The target is phage major tail protein, phi13 family, from Ruminococcus.

Target sequence: MSNTTTYRQEKDRIALGSVDVYVTEWTGTAISDIPEDATLEVDANLIGRTKEGAEFEYQTNYFSVKSDDGKASRNEMTDDNGYMSYGMITWNGDTISKLIETASATVSGTGATAKRRTLIGGVANANGKTYLFRAVHKDKVKGDVRYTMIGKNINGFAASYRPGQPTTITPRIQAEPFSDGHLLIIDEDNIDAGA

Starting minibinder: SAERDQRAQQELVRLWEERHEALFERSARELDRKLRELERKYAGVSEEEYDRRKERLLDRQFAKMRRDFAQFKRDMDEEYRRLMRQ

Co-folded model of the target and the binder:
């Protein structure tokens, strides 16, 4: 009896919609190390608000075995990966330095003459840190939804210019697993309110 | 230097993909070899007994594959972090 083996990748996308995005340095290991919402969701941690386009991509890889007689098959997941994109984010140096591992920012001058210089790049300038990301979708009717992950921006950033549209920066955050292997936490408030 | 860093990151992604595919191919060849060995060793047993032995073999091999792919991910994450600290 002969068998055929194949490799297959699946990609799933979870649309987050409009979110407030909070970020802080991650020094924990387990889900229980995530700070309380009131500690995490403060203005100092807020990096921006997105209108649309925030999305989590979940990738799973499968190994399949199928007998030549077609009688038996087995399909097993071998690994998974996660990536978070926030779409357009309002940028300043503080925001960029939390999202782009090689970024640093300085401000010179005051008032109307204040200028911000943001330096980006150089592998040697990378800080090596993992960050905790909290995205909050506010909904007064159906309740808030919170998305929590840890990870880092691994692709730097890409700026695109389109006539008549703002220049966008779309960082891509690679999820790192919590100690138990989970990549994304979704917490839904008030799950009965929208009925 | 930014162009050089971007090329290094792209090369790391390509290396990841190449090694990931190689691990999958090695795992597939190992499983195929063990399935052929099982067929030879138990050719004379009932279909039910053969199926039980095949199922146990598959359980063990997929558990090993999951460990191997988990280790691969950790190894590549460690390599990335090592490069980022230089």
């Amino acid at each position: 009896m002969s068998n055929t083996t194949t490799y297959r990748q699946e990609k799933d996308r979870i649309a987050l919609g409009s979110v407030d995005v909070y970020v802080t340095e991650w020094t924990g290991t387990a889900i229980s190390d995530i700070p309380e919402d009131a500690t995490l969701e403060v203005d100092a941690n807020l990096i921006g608000r997105t209108k649309e386009g925030a999305e989590f991509e979940y990738q799973t890889n499968y190994f399949s075995v199928k007998s030549d007689d077609g009688k038996a098959s087995r399909n097993e997941m071998t690994d998974d990966n996660g990536y978070m994109s926030y779409g357009m984010i309002t940028w300043n140096g503080d925001t960029i330095s939390k999202l782009i591992e090689t970024a640093s920012a300085t401000v010179s001058g005051t008032g109307a003459t204040a200028k911000r210089r943001t330096l980006i790049g150089g592998v040697a300038n990378a800080n090596g840190k993992t960050y905790l990301f909290r995205a909050v979708h506010k909904d007064k009717v159906k309740g808030d939804v919170r998305y929590t992950m840890i990870g880092k921006n691994i692709n730097g950033f890409a700026a695109s210019y389109r006539p008549g549209q703002p220049t966008t920066i779309t960082p891509r955050i690679q999820a790192e697993p919590f100690s138990d292997g989970h990549l994304l936490i979704i917490d839904e408030d008030n799950i009965d309110a929208g009925a | 230097s930014a162009e050089r860093d971007q090329r290094a990151q792209q090369e790391l992604v390509r290396l990841w993909e190449e090694r990931h595919e190689a691990l999958f191919e090695r795992s597939a060849r190992e499983l195929d070899r063990k399935l052929r060995e099982l067929e030879r060793k138990y050719a004379g047993v009932s279909e039910e007994e053969y199926d039980r032995r095949k199922e146990r073999l598959l359980d063990r091999q997929f558990a090993k594959m999951r460990r191997d792919f988990a280790q691969f991910k950790r190894d590549m994450d460690e390599e990335y972090r090592r490069l980022m600290r230089q």

All structures and binding effects here are computed rather than measured, and may be mistaken.

## Step 1: Q9R+A28H

Does Q9R+A28H hurt binding? No, it is predicted to help, and both mutations enter the parent sequence, the best design so far. In the binder's first helix, Ala28 rests against target Phe63. His28 keeps that contact and hydrogen-bonds to target Thr5, which alanine's methyl group cannot do. Binder Arg9, like the glutamine before it, only grazes the target. His28 therefore seems the likelier contributor, though neither mutation is tested alone.

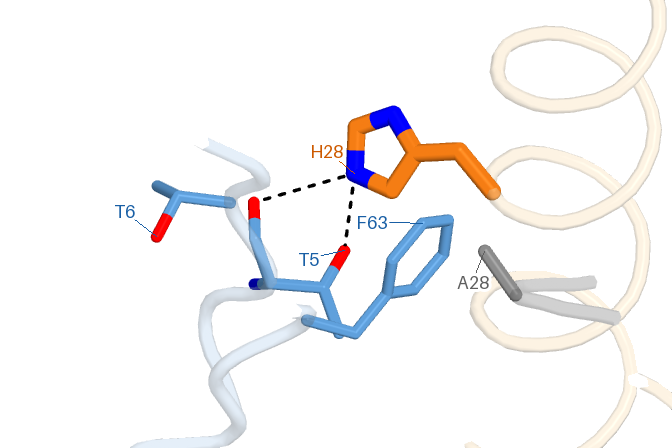
A28H near target Thr5, Thr6 and Phe63, with the old side chain gray, the new one orange and target residues blue. Each close-up shows one of several predicted models, with close polar atoms joined by dashes; the description keeps to bonds found in a majority of the models.

## Step 2: M65I

Does the M65I variant bind less well than the parent sequence? Yes, predicted binding is weaker, with no reliable placement on the target. Met65, in the binder's second helix, lies against target Phe63 and Thr78. Its flexible chain may fit there better than branched isoleucine.

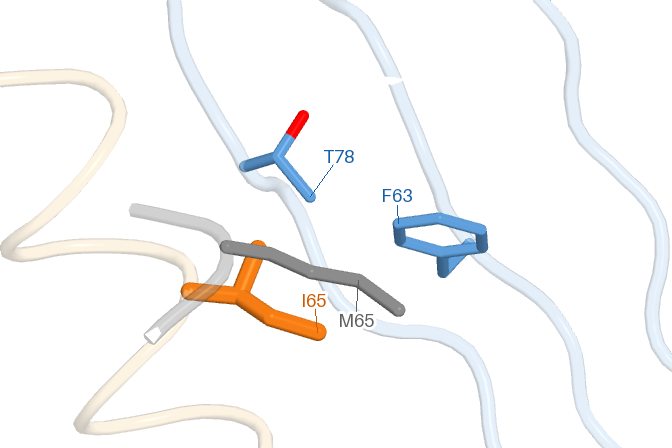
M65I beside target Phe63 and Thr78.

## Step 3: W16Q+D32L

If W16Q+D32L were the only change, would binding stay the same? No, it is expected to decrease, and the bound arrangement becomes uncertain. In the parent's first helix, Trp16 touches target Asn81 and Asp32 hydrogen-bonds to target Thr5. Losing either the broad ring or the polar partner could be responsible.

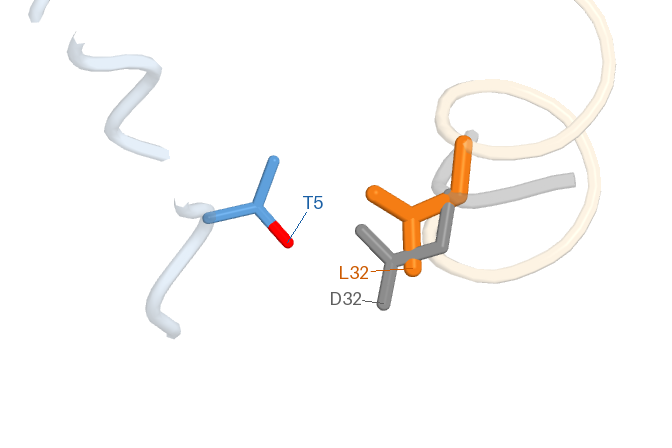
D32L beside target Thr5.

## Step 4: S27F+R66F

Does S27F+R66F hurt binding? Yes, the predicted loss is large, and no convincing complex emerges. Binder Ser27 sits against target Phe63, while binder Arg66 forms a salt bridge with target Glu76 and a hydrogen bond to the Met77 backbone. Either new ring might crowd the interface, but their effects cannot be separated.

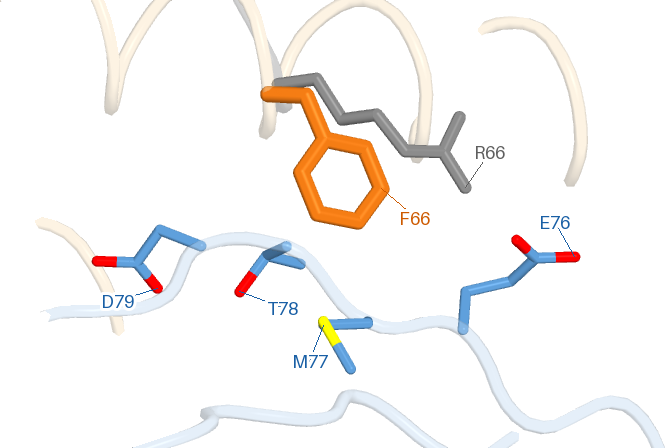
R66F laid onto the parent's pose, near target Glu76, Met77, Thr78 and Asp79.

## Step 5: E39Q

Does the E39Q variant bind less well than the parent sequence? Yes, modelled binding falls, and its placement is unresolved. Glu39, late in the binder's first helix, contacts target Met1 and Ser2 and hydrogen-bonds to Asn3. Glutamine is similar in shape but neutral, suggesting that negative charge suits the start of the target chain.

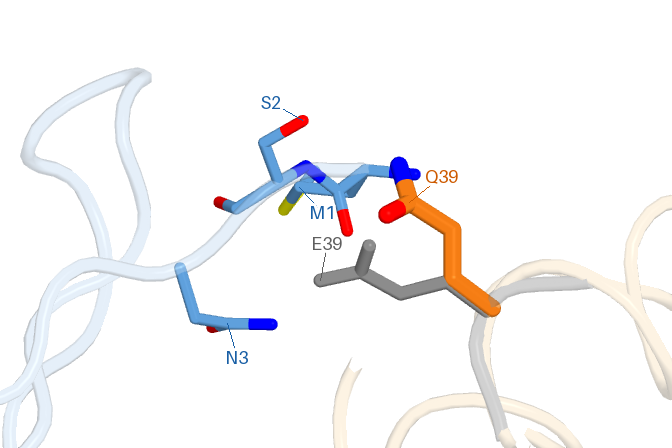
E39Q overlaid on the parent's pose, with target Met1, Ser2 and Asn3.

## Step 6: F62M

Would binding stay the same with F62M alone? No, it is predicted to drop sharply, leaving no dependable complex. Phe62, in the binder's second helix, nestles against target Phe63, Arg74 and Glu76. Methionine is also hydrophobic, so the flat ring probably matters in itself.

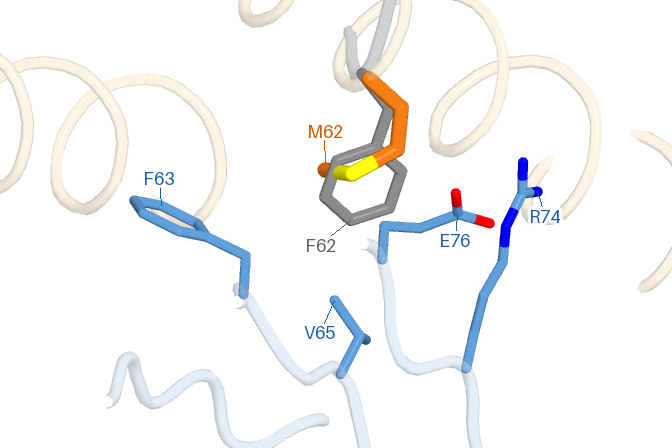
F62M placed in the parent's pose, among target Phe63, Val65, Arg74 and Glu76.

## Step 7: F24L

Does F24L hurt binding? No, predicted binding improves greatly, and the mutation joins the parent sequence. Leu24, in the binder's first helix, touches the same target residues as phenylalanine: Tyr7, Asn61 and Phe63. Binder His28 meanwhile loses contact with target Phe63. The contacts do not explain the gain, although a smaller hydrophobic side chain may settle more easily beside the target's rings.

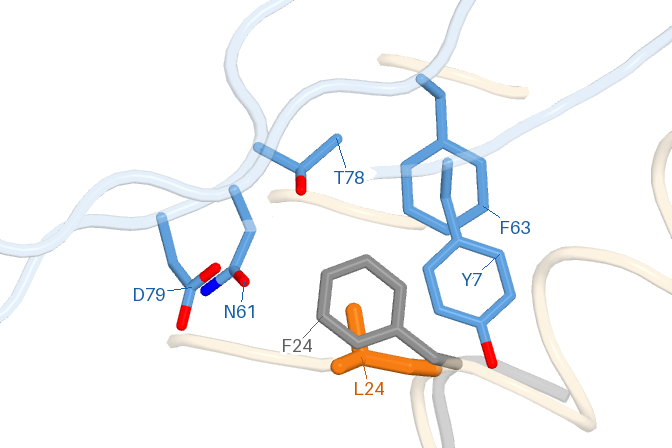
F24L with target Tyr7, Asn61, Phe63, Thr78 and Asp79.

## Step 8: R66P

Does the R66P variant bind less well than the parent sequence? No, it is predicted to bind about as well, and is not kept. Binder Pro66 gives up the salt bridge to target Glu76 and only brushes Met77 and Thr78. New contacts may compensate: binder Phe62 reaches target Val65, and binder Lys73 hydrogen-bonds to target Asn81. Losing arginine is thus unlikely to explain step 4 by itself.

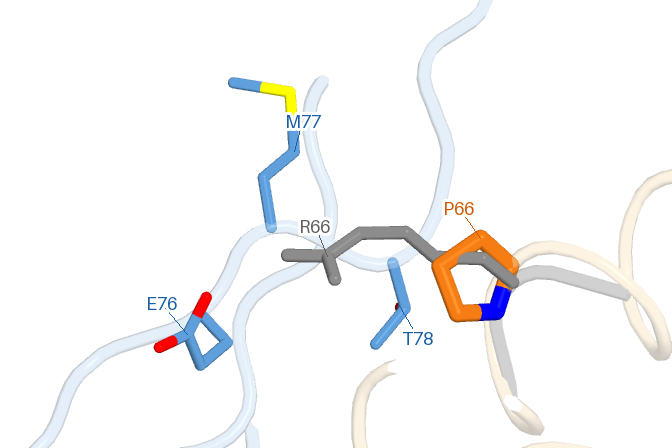
R66P near target Glu76, Met77 and Thr78.

## Step 9: L24R+M65I

Would L24R+M65I leave binding unchanged? No, computed binding decreases. Binder Arg24 still touches target Tyr7 and Phe63 but loses Asn61, while binder Ile65 retains methionine's partners. Hydrogen bonds from binder Glu21 to target Tyr7 and from binder His28 to the target's Thr5 side chain disappear. Charge may suit this patch poorly, but M65I was already unfavorable alone.

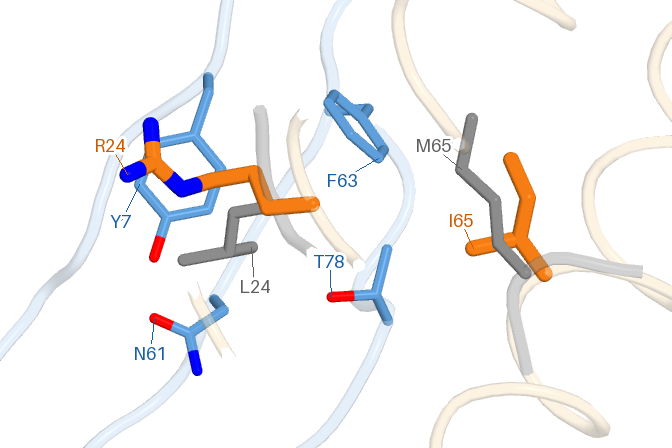
L24R+M65I with target Tyr7, Asn61, Phe63 and Thr78.

## Step 10: S1Q+M84F

Does S1Q+M84F hurt binding? No, predicted binding is essentially unchanged, and the parent sequence stands. Binder Ser1 skims target Gly122, whereas Gln1 lies against both Gly121 and Gly122. Binder Phe84 adds target Val123 to methionine's contact with Ala126. Extra contact near the binder's ends apparently adds little.

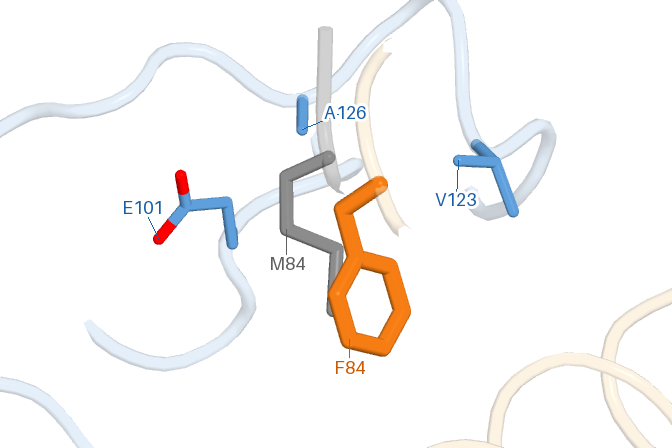
M84F near target Glu101, Val123 and Ala126.

## Step 11: F62H+D77F

Does the F62H+D77F variant bind less well than the parent sequence? Yes, far less well in the prediction, which yields no trustworthy arrangement. Histidine puts a smaller, polar ring at binder position 62, and binder Phe77 cannot keep aspartate's salt bridge to target Lys152. Either could contribute.

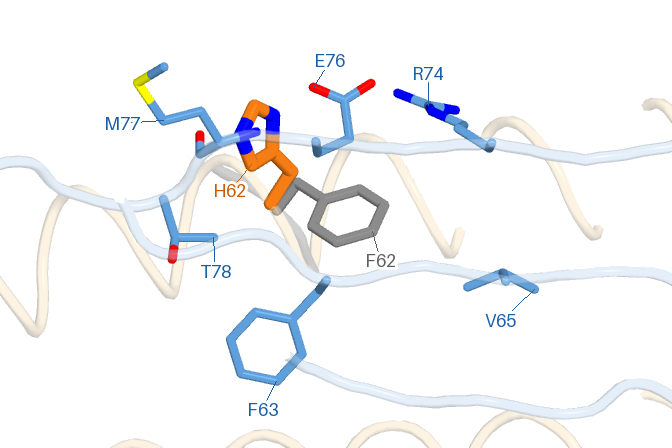
F62H laid onto the parent's pose, with target residues including Phe63, Arg74 and Glu76.

## Step 12: Y80T

If Y80T were the only difference, would binding remain the same? Yes, it is predicted to stay about level, and the mutation is not adopted. Tyr80, in the binder's second helix, hydrogen-bonds to target Glu101 and leans on Lys152. Threonine makes no lasting target contact, so those interactions appear dispensable.

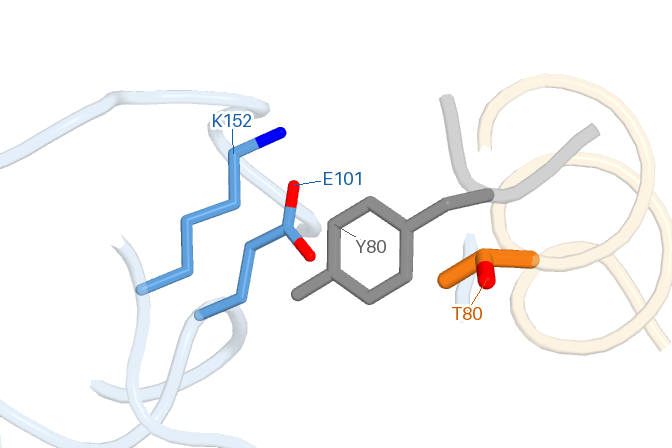
Y80T beside target Glu101 and Lys152.

## Step 13: E55R+F62D

Does E55R+F62D hurt binding? Yes, modelled binding suffers badly, with no clear docking position. Binder Glu55 forms a salt bridge with target Arg74, which arginine would tend to repel. Binder Asp62 replaces the aromatic ring with a short, charged group, and step 6 suggests that losing the ring could be enough.

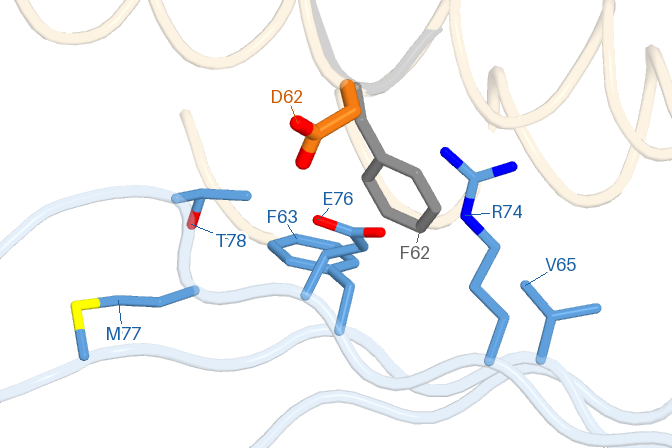
F62D overlaid on the parent's pose, with target residues including Phe63, Arg74 and Glu76.

## Step 14: S1N+S27W

Does the S1N+S27W variant bind less well than the parent sequence? Yes, predicted binding is much weaker. Binder position 1 still hardly meets the target, and Trp27 touches target Phe63 as serine did. However, binder Asp77 and Tyr80 both lose hold of target Lys152. The bulky tryptophan may shift the binder, though it is not tested alone.

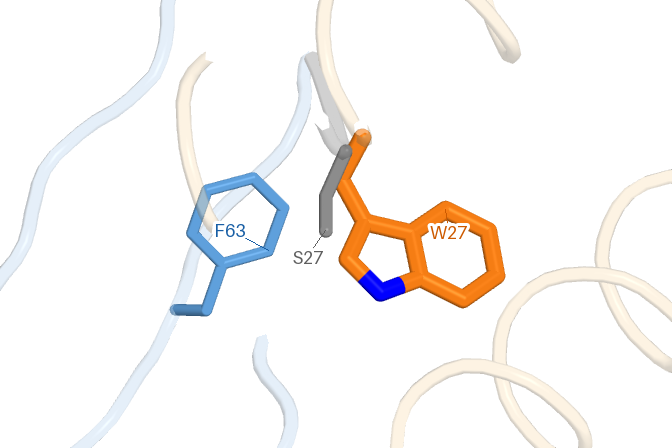
S27W beside target Phe63, with the old binder laid onto the new pose.

## Step 15: F62A+Q86M

Would binding hold steady with F62A+Q86M? No, a steep decline is predicted, and the complex is uncertain. The binder's terminal Gln86 touches target Val123, so replacing it may matter. The stronger suspect, given step 6, is removing the ring that lies against target Phe63, Arg74 and Glu76.

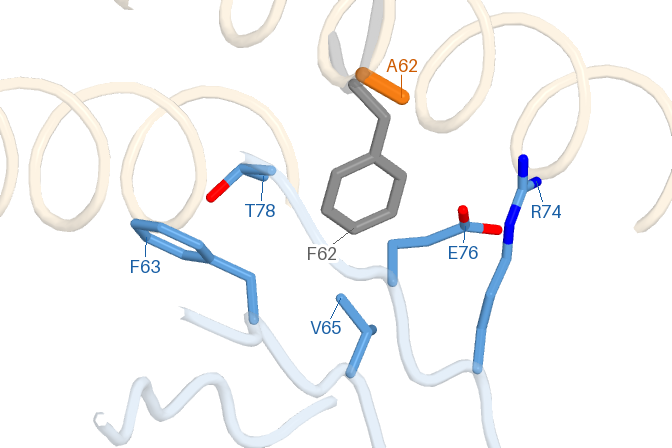
F62A placed in the parent's pose, near target Phe63, Val65, Arg74, Glu76 and Thr78.

## Step 16: L12Y

Does L12Y hurt binding? No, it is predicted to help, and it is kept. Leu12, in the binder's first helix, has no persistent target contact. Tyrosine reaches target Lys152, Ile154 and Gln174 and hydrogen-bonds to Gln174, so its long ring and polar tip plausibly suit this mixed surface. Nearby, binder Arg9 settles against target Ile154, while binder Tyr80 loses its packing against target Glu101.

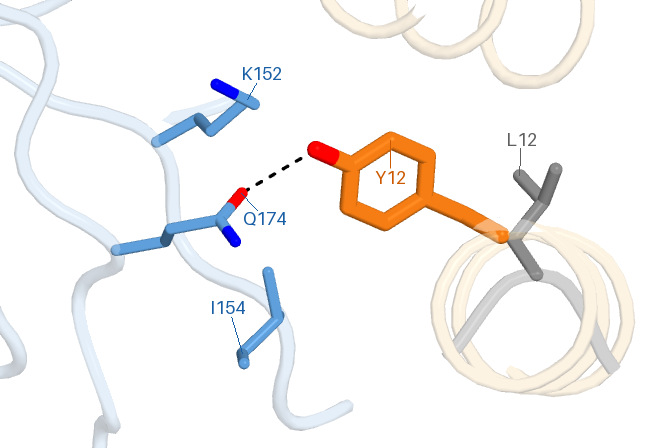
L12Y with target Lys152, Ile154 and Gln174.

## What the predictions favor

The best design carries Q9R+L12Y+F24L+A28H and is predicted to bind far better than the start.

Final sequence: SAERDQRARQEYVRLWEERHEALLERSHRELDRKLRELERKYAGVSEEEYDRRKERLLDRQFAKMRRDFAQFKRDMDEEYRRLMRQ

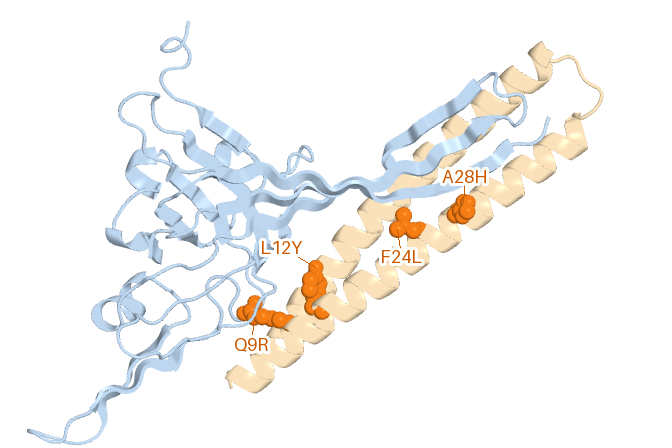
The final complex, with the target pale blue, the binder pale orange and side chains that differ from the start as orange spheres.

The predictions favor a closely fitted hydrophobic core around target Phe63, with the binder supplying phenylalanine at 62, leucine at 24 and methionine at 65. Around it, they favor hydrogen-bonding side chains: Glu39 for target Asn3, Tyr12 for target Gln174, and probably His28, introduced together with Arg9, for target Thr5.

Binder positions 66 and 80 each tolerate a substitution that removes polar contacts, and added packing at 1 and 84 brings no clear predicted gain. The changes to avoid are replacing Phe62, putting isoleucine at 65 and neutralizing Glu39. On the less certain evidence of paired mutations, position 27 is best kept small and free of bulky aromatic rings.